User: The target is Rap1 GTPase-GDP dissociation stimulator 1-like, possibly a single domain of it: MDNLSDALEKLKLASKDSATDSVDSCLDCLLKALANNHTEASVKIQEMGVLTLLPTLLSPQSSCTPKVANLIAELAKNEFMRGPCVEAGLIPPLIQLLTSSDQEVLLQTGRALGNICYDSRK

The starting binder is this nanobody: QVQLQESGGGLVQPGGSLRLSCAASGFTFSGSIMSWVRQAPGEGREWVSSIIAVRDKIYYADSVKGRFTIARDNVKNTLYLLMDSLKSDDTAVYYCARIDLRSVQFSWGQGTQVTVSS

Here is the predicted structure of the unmutated complex.
């Protein structure tokens, strides 16, 4: 968890400074943490305030956008995280990415929206 | 097979109104995000509005908020875009688009031309 906390702090700083290479490496760390222990990593990502940062990282012009969308898709695999993703305002910027000509952006955005919007409750 | 057919476009004066329709077949709205996307001459595609049926949520681009209304009719399987207070900047071909939430397949209609000119 120390590595995850460090990556989350670095992501907050890198996003403010538009340091794309730092954002990219932090995203890799978050994705690895989710793969290792999804529930624990998700809770930490939420506690550190990173969810509300993600809308600002979904720029159509950014090279990090496919990876950010992938992260959101992975977070939203857990039903517990779907509500928080909606509350963080992730749906509007994801919808805007559906006009992208970049196949990886389209794939990951579709995965993210599909996972966030899945609701088995009536 | 998924089919989307737009209609209702035309020439209108600034401040005018139009209602676009998208007749849809081959899928259910409940498993889809339905969107309107427009493309002005020489420009990229611009997202206008979406409805996500499973969450009953509607979204608008800032450029059209308060002027455009997206709606659906599940009996007719038709998506609508009611456009009010039209401006010259709204001139574009308007496309109905569908993304399947499970397969991430994207489908487009043929588009309908909207021209706002005095």
């Amino acid at each position: 968890m120390d590595n995850l906390s460090d990556a989350l702090e670095k992501l907050k700083l890198a996003s403010k400074d538009s340091a794309t290479d730092s954002v990219d490496s932090c995203l890799d760390c978050l994705l690895k943490a989710l793969a290792n222990n999804h529930t624990e990593a998700s809770v930490k990502i939420q506690e550190m305030g990173v969810l509300t940062l993600l809308p600002t990282l979904l720029s159509p012009q950014s090279s990090c956008t496919p990876k950010v969308a992938n992260l959101i898709a992975e977070l939203a695999k857990n039903e517990f995280m779907r509500g928080p993703c909606v509350e963080a305002g992730l749906i509007p910027p994801l919808i805007q990415l559906l006009t992208s000509s970049d196949q990886e952006v389209l794939l990951q955005t579709g995965r993210a929206l599909g996972n966030i919007c899945y609701d088995s409750r009536k | 097979q998924v089919q989307l057919q737009e209609s209702g476009g035309g020439l209108v004066q600034p401040g005018g109104s139009l209602r676009l329709s998208c007749a849809a077949s081959g899928f259910t709205f409940s498993g889809s995000i339905m969107s309107w996307v427009r493309q002005a001459p020489g420009e990229g595609r611009e997202w206008v509005s979406s409805i996500i049926a499973v969450r009953d949520k509607i979204y608008y681009a800032d450029s059209v908020k308060g002027r455009f209304t997206i709606a659906r009719d599940n009996v007719k399987n038709t998506l609508y875009l009611l456009m009010d207070s039209l401006k010259s900047d709204d001139t574009a071909v308007y496309y109905c688009a569908r993304i399947d939430l499970r397969s991430v397949q994207f489908s487009w209609g043929q588009g309908t031309q909207v021209t706002v000119s005095s």

Where do they meet?

Model: The site is mostly helical and largely hydrophobic. The binder's framework meets target I95, Q96 and T99, and CDR1 reaches target L113. CDR2 covers target I91, P92, I95, I116 and C117, while CDR3 lies over target L98, G110, G114 and C117. Numbering is sequential along each chain, not by an antibody scheme. Every structure and binding effect here is computed, not measured.

User: Each design modifies the best so far, called the parent. What happens with S to W at position 50 and R to M at position 55?

Model: Binder S50 touches target I95, while R55 contacts target C117 and hydrogen-bonds to the target's I116 backbone. Predicted binding is reduced, so the parent stays. No reliable bound arrangement emerges. Tryptophan may be too bulky, and methionine cannot supply arginine's hydrogen bond.

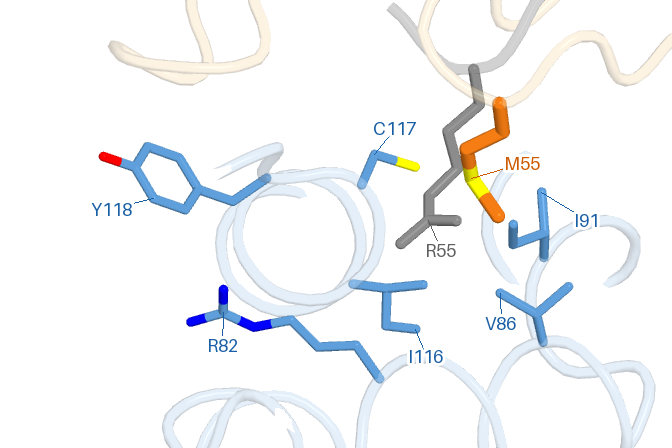
R to M at position 55 near target I116 and C117, with the old side chain gray, the new orange and target residues blue. Dashes in these pictures mark polar contacts in a single prediction; only those that persist from model to model count as bonds in the text.

User: What about S to Y at position 30 and K to L at position 57?

Model: Neither old residue has a steady target contact. The pair is expected to help, and this design becomes the parent. Y30 hydrogen-bonds to target D119, and L57 brushes target V86 and I91. Tyrosine's reach, leucine's fit with nonpolar neighbors, or both may contribute.

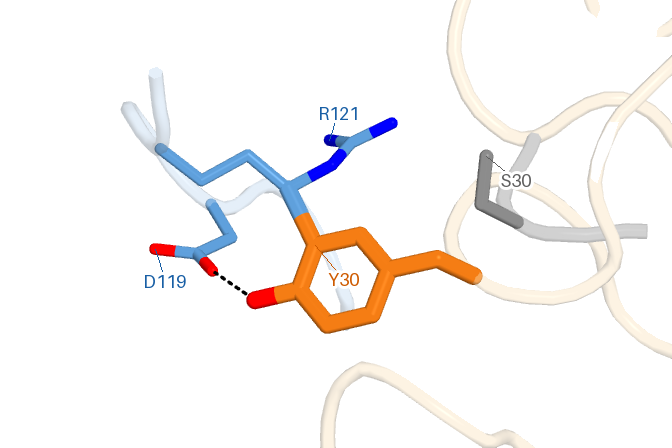
S to Y at position 30, with target D119 and R121.

User: And F to L at position 106?

Model: Binder F106 rests against target L98. Predicted binding is essentially unchanged, and the parent is kept. Leucine only grazes target L98, which suggests the full ring is dispensable.

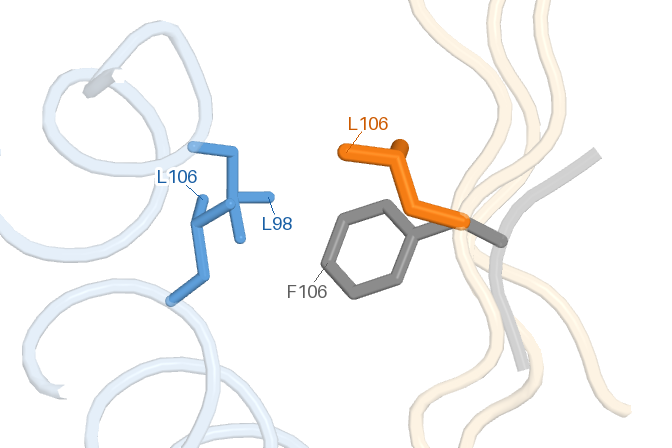
F to L at binder position 106, with target L98 and L106.

User: How do Y to R at position 59 and V to I at position 104 fare?

Model: Y59 lies against target I91 and P92, and V104 against target G110. This design is far less likely to bind, by the model, and is dropped. Its placement is too uncertain to assign contacts. Arginine may put a charge on a hydrophobic patch, or isoleucine may crowd the helix.

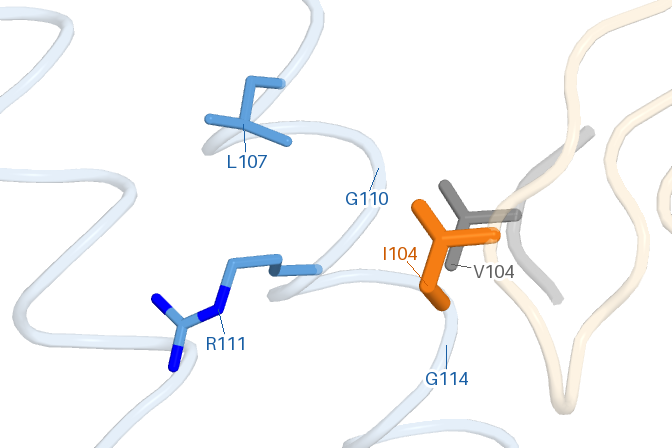
V to I at position 104, with target L107, G110, R111 and G114.

User: What comes of G to I at position 31 and I to L at position 52?

Model: G31 has no steady contact, while I52 touches target I91 and C117. The pair is computed to be strongly unfavorable and is not kept. The model finds no dependable pose. Position 52 may need isoleucine's particular branching, though a bulky residue at 31 could also disturb CDR1.

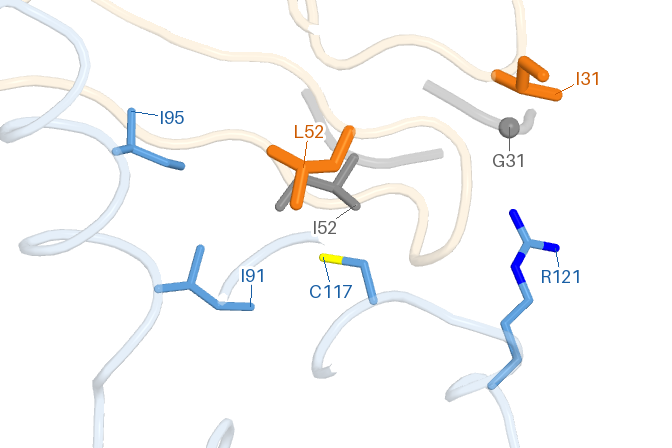
G to I at position 31 and I to L at position 52, with target I91, C117 and R121.

User: And G to Q at position 31 with I to L at position 99?

Model: G31 again lacks a steady partner, and I99 contacts target L98. Predicted binding is improved, and both changes carry forward. Q31 lightly touches target K122, and L99 settles against target L113. Leucine may fit this hydrophobic surface better, but its effect cannot be separated from glutamine's.

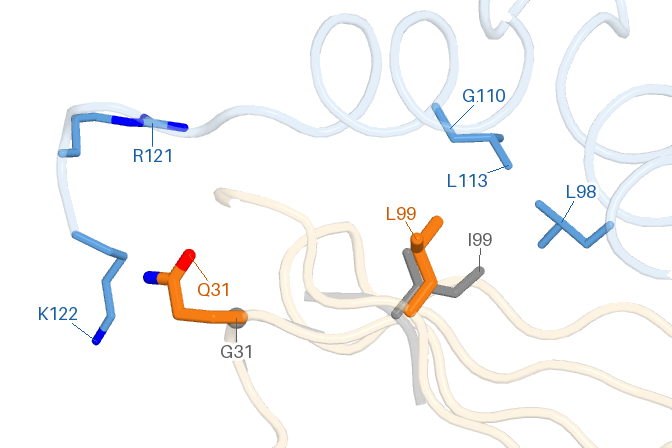
G to Q at position 31 and I to L at position 99, with target L98, L113 and K122.

User: What about L to F at position 99 and F to Y at position 106?

Model: Binder L99 meets target L113, and F106 meets target L98. Predicted binding stays about level, so the parent stands. F99 contacts target L98 and G110, Y106 keeps target L98, and binder Y59 loses target I95. The larger side chains seem to trade contacts without a net gain.

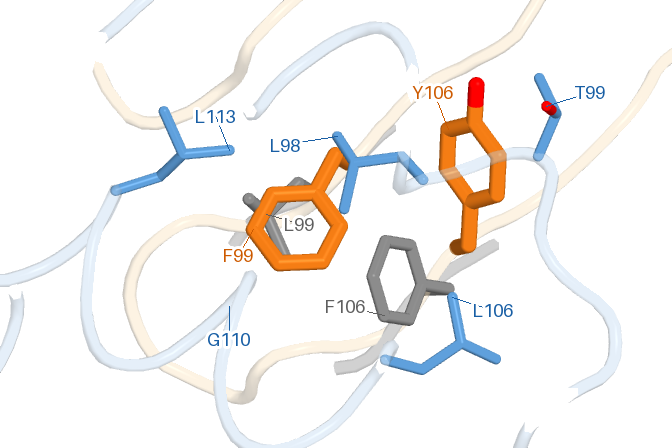
L to F at position 99 and F to Y at position 106, with target L98, G110 and L113.

User: How about I to V at position 52 with Y to R at position 59?

Model: I52 touches target I91 and C117, and Y59 spans target I91, P92 and I95. These changes are expected to hurt badly and are discarded. V52 only skims target I95 and C117, and R59 just reaches target P92. Thinner hydrophobic coverage is the likely cost.

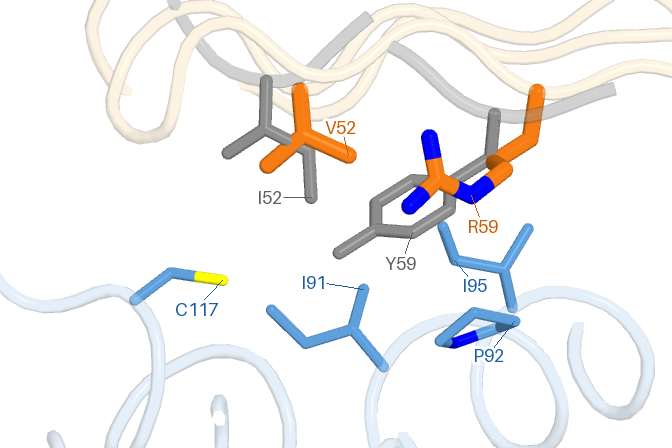
I to V at position 52 and Y to R at position 59, with target I91, P92, I95 and C117.

User: What does V to R at position 104 do?

Model: V104 sits over target G110. The change is computed to be roughly neutral and is not adopted. Arginine keeps that contact and hydrogen-bonds to target N115, while binder Y59 loses target I95. The new bond may only repay the cost of taking arginine out of water.

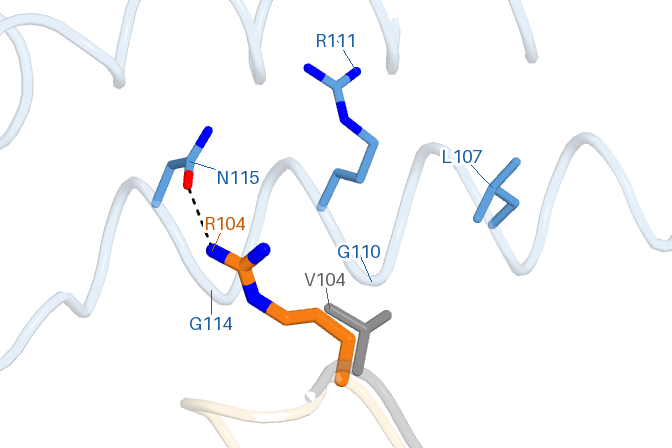
V to R at position 104, with target G110 and N115.

User: And Y to N at position 30 with Y to F at position 59?

Model: Y30 hydrogen-bonds to target D119 and leans on target K122, while Y59 covers target I91, P92 and I95. By the model, this design is less likely to bind, so both tyrosines stay. N30 has no steady contact, F59 keeps the same partners, and binder R102 gains target Y118. Asparagine may be too short, though the missing hydroxyl at 59 could also matter.

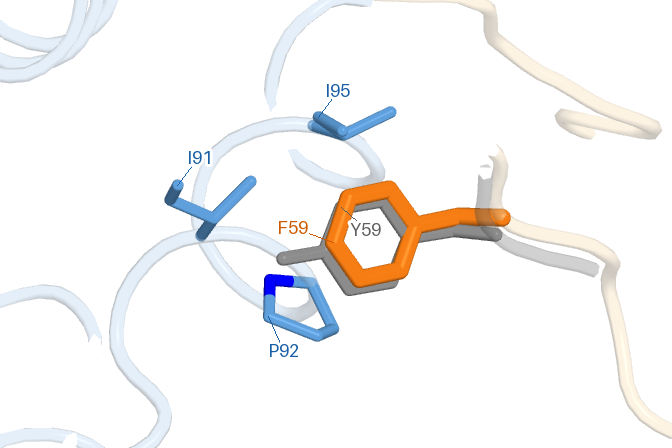
Y to F at position 59, with target I91, P92 and I95.

User: What about V to I at position 54?

Model: V54 contacts target C117 and D119. Predicted binding hardly moves, and valine stays. Isoleucine touches the same residues, so its extra carbon apparently adds little.

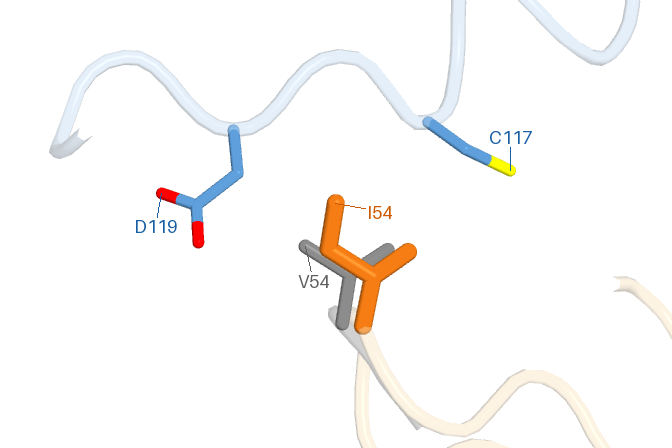
V to I at position 54, with target C117 and D119.

User: What does F to L at position 106 do in the current parent?

Model: F106 still rests on target L98. Here the change is computed to be favorable, giving a new parent. Binder L106 makes only light contact with target L98 and L106, and binder Y59 loses target I95. These contacts do not explain the gain. The same change is neutral without binder Q31 and L99, so its value seems to depend on that background.

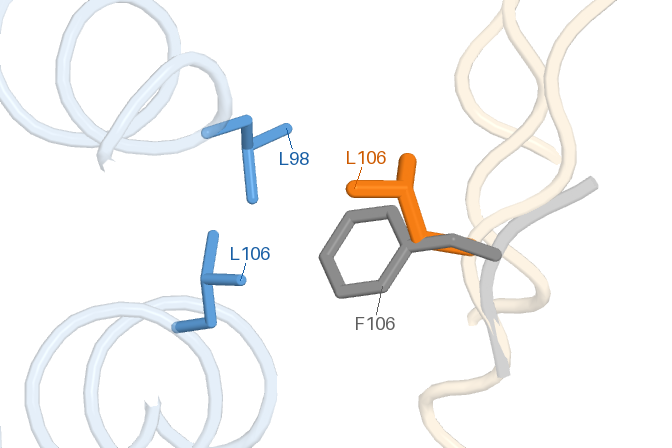
F to L at binder position 106, with target L98 and L106.

User: How do Y to K at position 30 and I to F at position 52 fare?

Model: Y30 lies along target K122, and I52 touches target I91 and C117. Predicted binding is sharply reduced, and neither change is kept. K30 finds no steady partner. F52 contacts target I91, I95 and C117, but binder R55 loses both target C117 and its bond to the target's I116 backbone. The ring may displace R55, and target K122 may repel the new lysine.

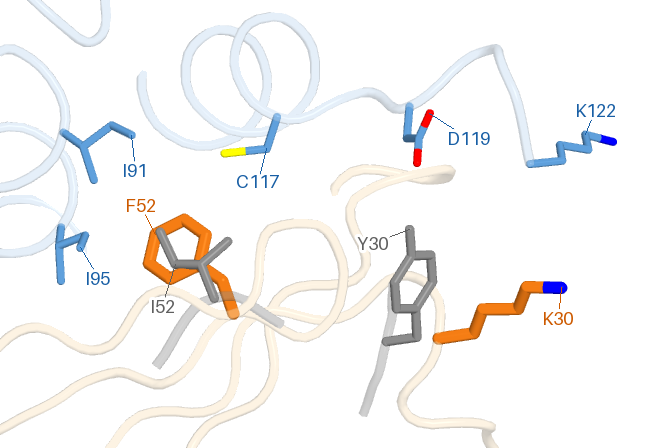
Y to K at position 30 and I to F at position 52, with target I91, I95, C117 and K122.

User: And Y to F at position 59 with L to E at position 101?

Model: Y59 meets target I91 and P92, and L101 covers target G114 and C117. The pair is expected to hurt greatly, leaving the parent in place. F59 keeps its partners and adds target I95, but E101 shifts to target Y118, and binder I33 loses target L113. A carboxylate probably suits leucine's nonpolar spot poorly, although this design does not isolate it.

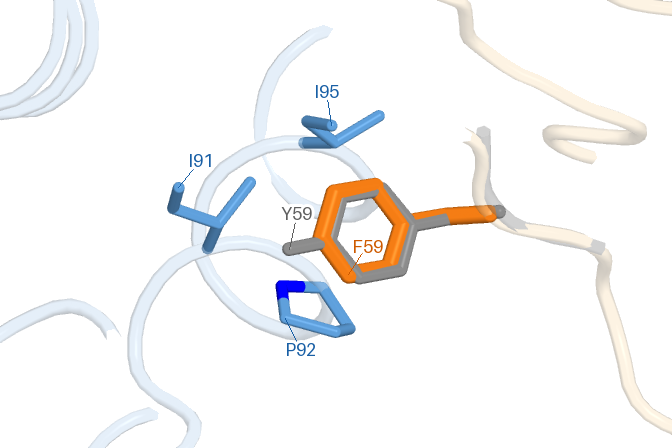
Y to F at position 59, beside target I91, P92 and I95.

User: What about Y to Q at position 30 with Y to F at position 59?

Model: Y30 contacts target K122, and Y59 contacts target I91 and P92. This combination is computed to be highly unfavorable and is set aside. Q30 only grazes target K122, while F59 covers target I91, P92 and I95. Losing the ring at 30 or the hydroxyl at 59 may matter, but the contacts do not account for so large a drop.

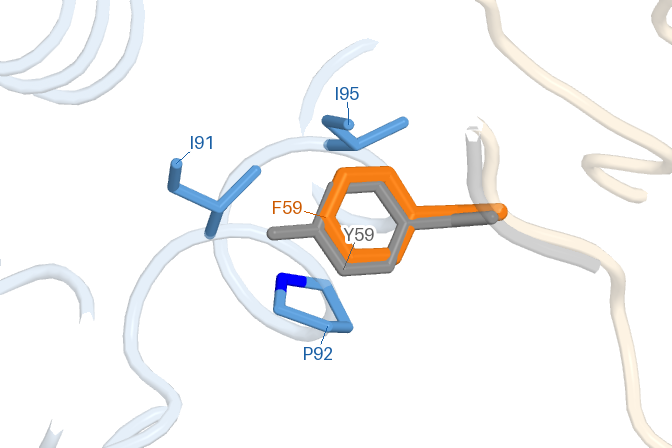
Y to F at position 59, near target I91, P92 and I95.

User: And L to M at position 57?

Model: L57 brushes target V86 and I91. Predicted binding is about the same, so leucine remains. Methionine sits more firmly against target V86, and binder L99 gains target G110. This peripheral position seems to accept either hydrophobic side chain.

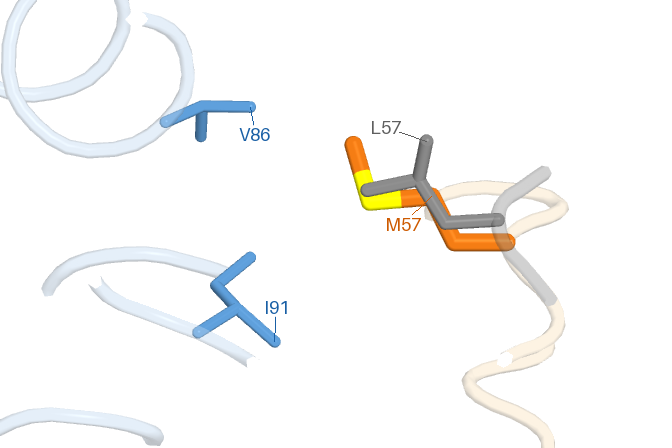
L to M at position 57, with target V86 and I91.

User: What happens with I to Y at position 52 and R to E at position 55?

Model: I52 touches target I91 and C117, while R55 contacts target C117 and bonds to the target's I116 backbone. The model makes this design much less likely to bind, and the parent is retained. Y52 contacts target C117 and hydrogen-bonds to its backbone but leaves target I91, and E55 has no steady contact. Glutamate cannot replace arginine as a hydrogen-bond donor, and tyrosine's new bond apparently does not compensate.

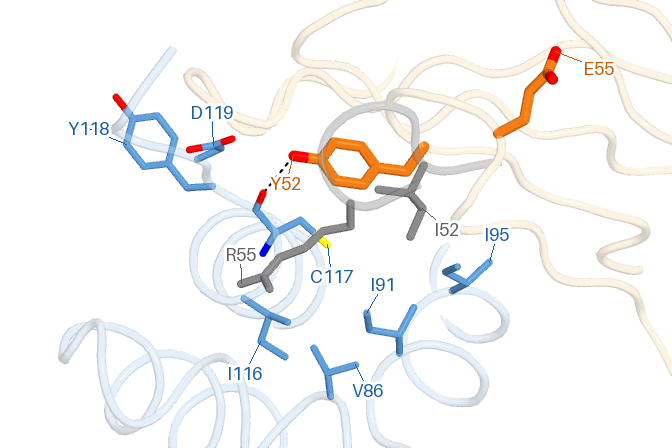
I to Y at position 52 and R to E at position 55, with target I91, I116 and C117.

User: Which design is best overall?

Model: The best combines S to Y at position 30, G to Q at position 31, K to L at position 57, I to L at position 99 and F to L at position 106. Its predicted binding is greatly improved over the start, and its interface is modelled with confidence.

Its sequence is: QVQLQESGGGLVQPGGSLRLSCAASGFTFYQSIMSWVRQAPGEGREWVSSIIAVRDLIYYADSVKGRFTIARDNVKNTLYLLMDSLKSDDTAVYYCARLDLRSVQLSWGQGTQVTVSS

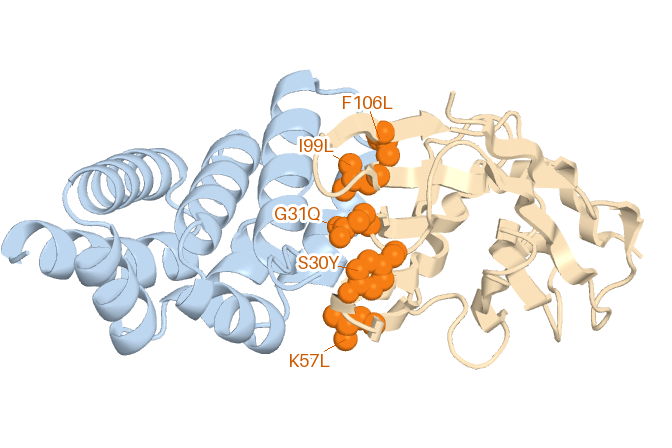
The whole complex, with the target pale blue, the binder pale orange and side chains that differ from the start as orange spheres.

User: What does this target want from a binder?

Model: The predictions favor closely fitted hydrophobic coverage of its helices. In CDR2, they favor I52 against target I91 and C117, Y59 over target I91 and P92, and R55 bonding to the target's I116 backbone. In CDR3, they favor leucines at 99 and 101, covering target L98, L113, G114 and C117. At the polar edge, they favor Y30 beside target K122. Binder I33, V37, R45, W47 and S50 complete the interface, along with V104.

Binder positions 54, 57 and 104 tolerate the single changes tried, and leucine at 106 is expected to help alongside Q31 and L99. The predictions disfavor designs that put charge at 59 or 101, reshape I52, replace R55, or give up tyrosine at 30 or 59. Those warnings all come from paired changes, so each position's share remains an inference.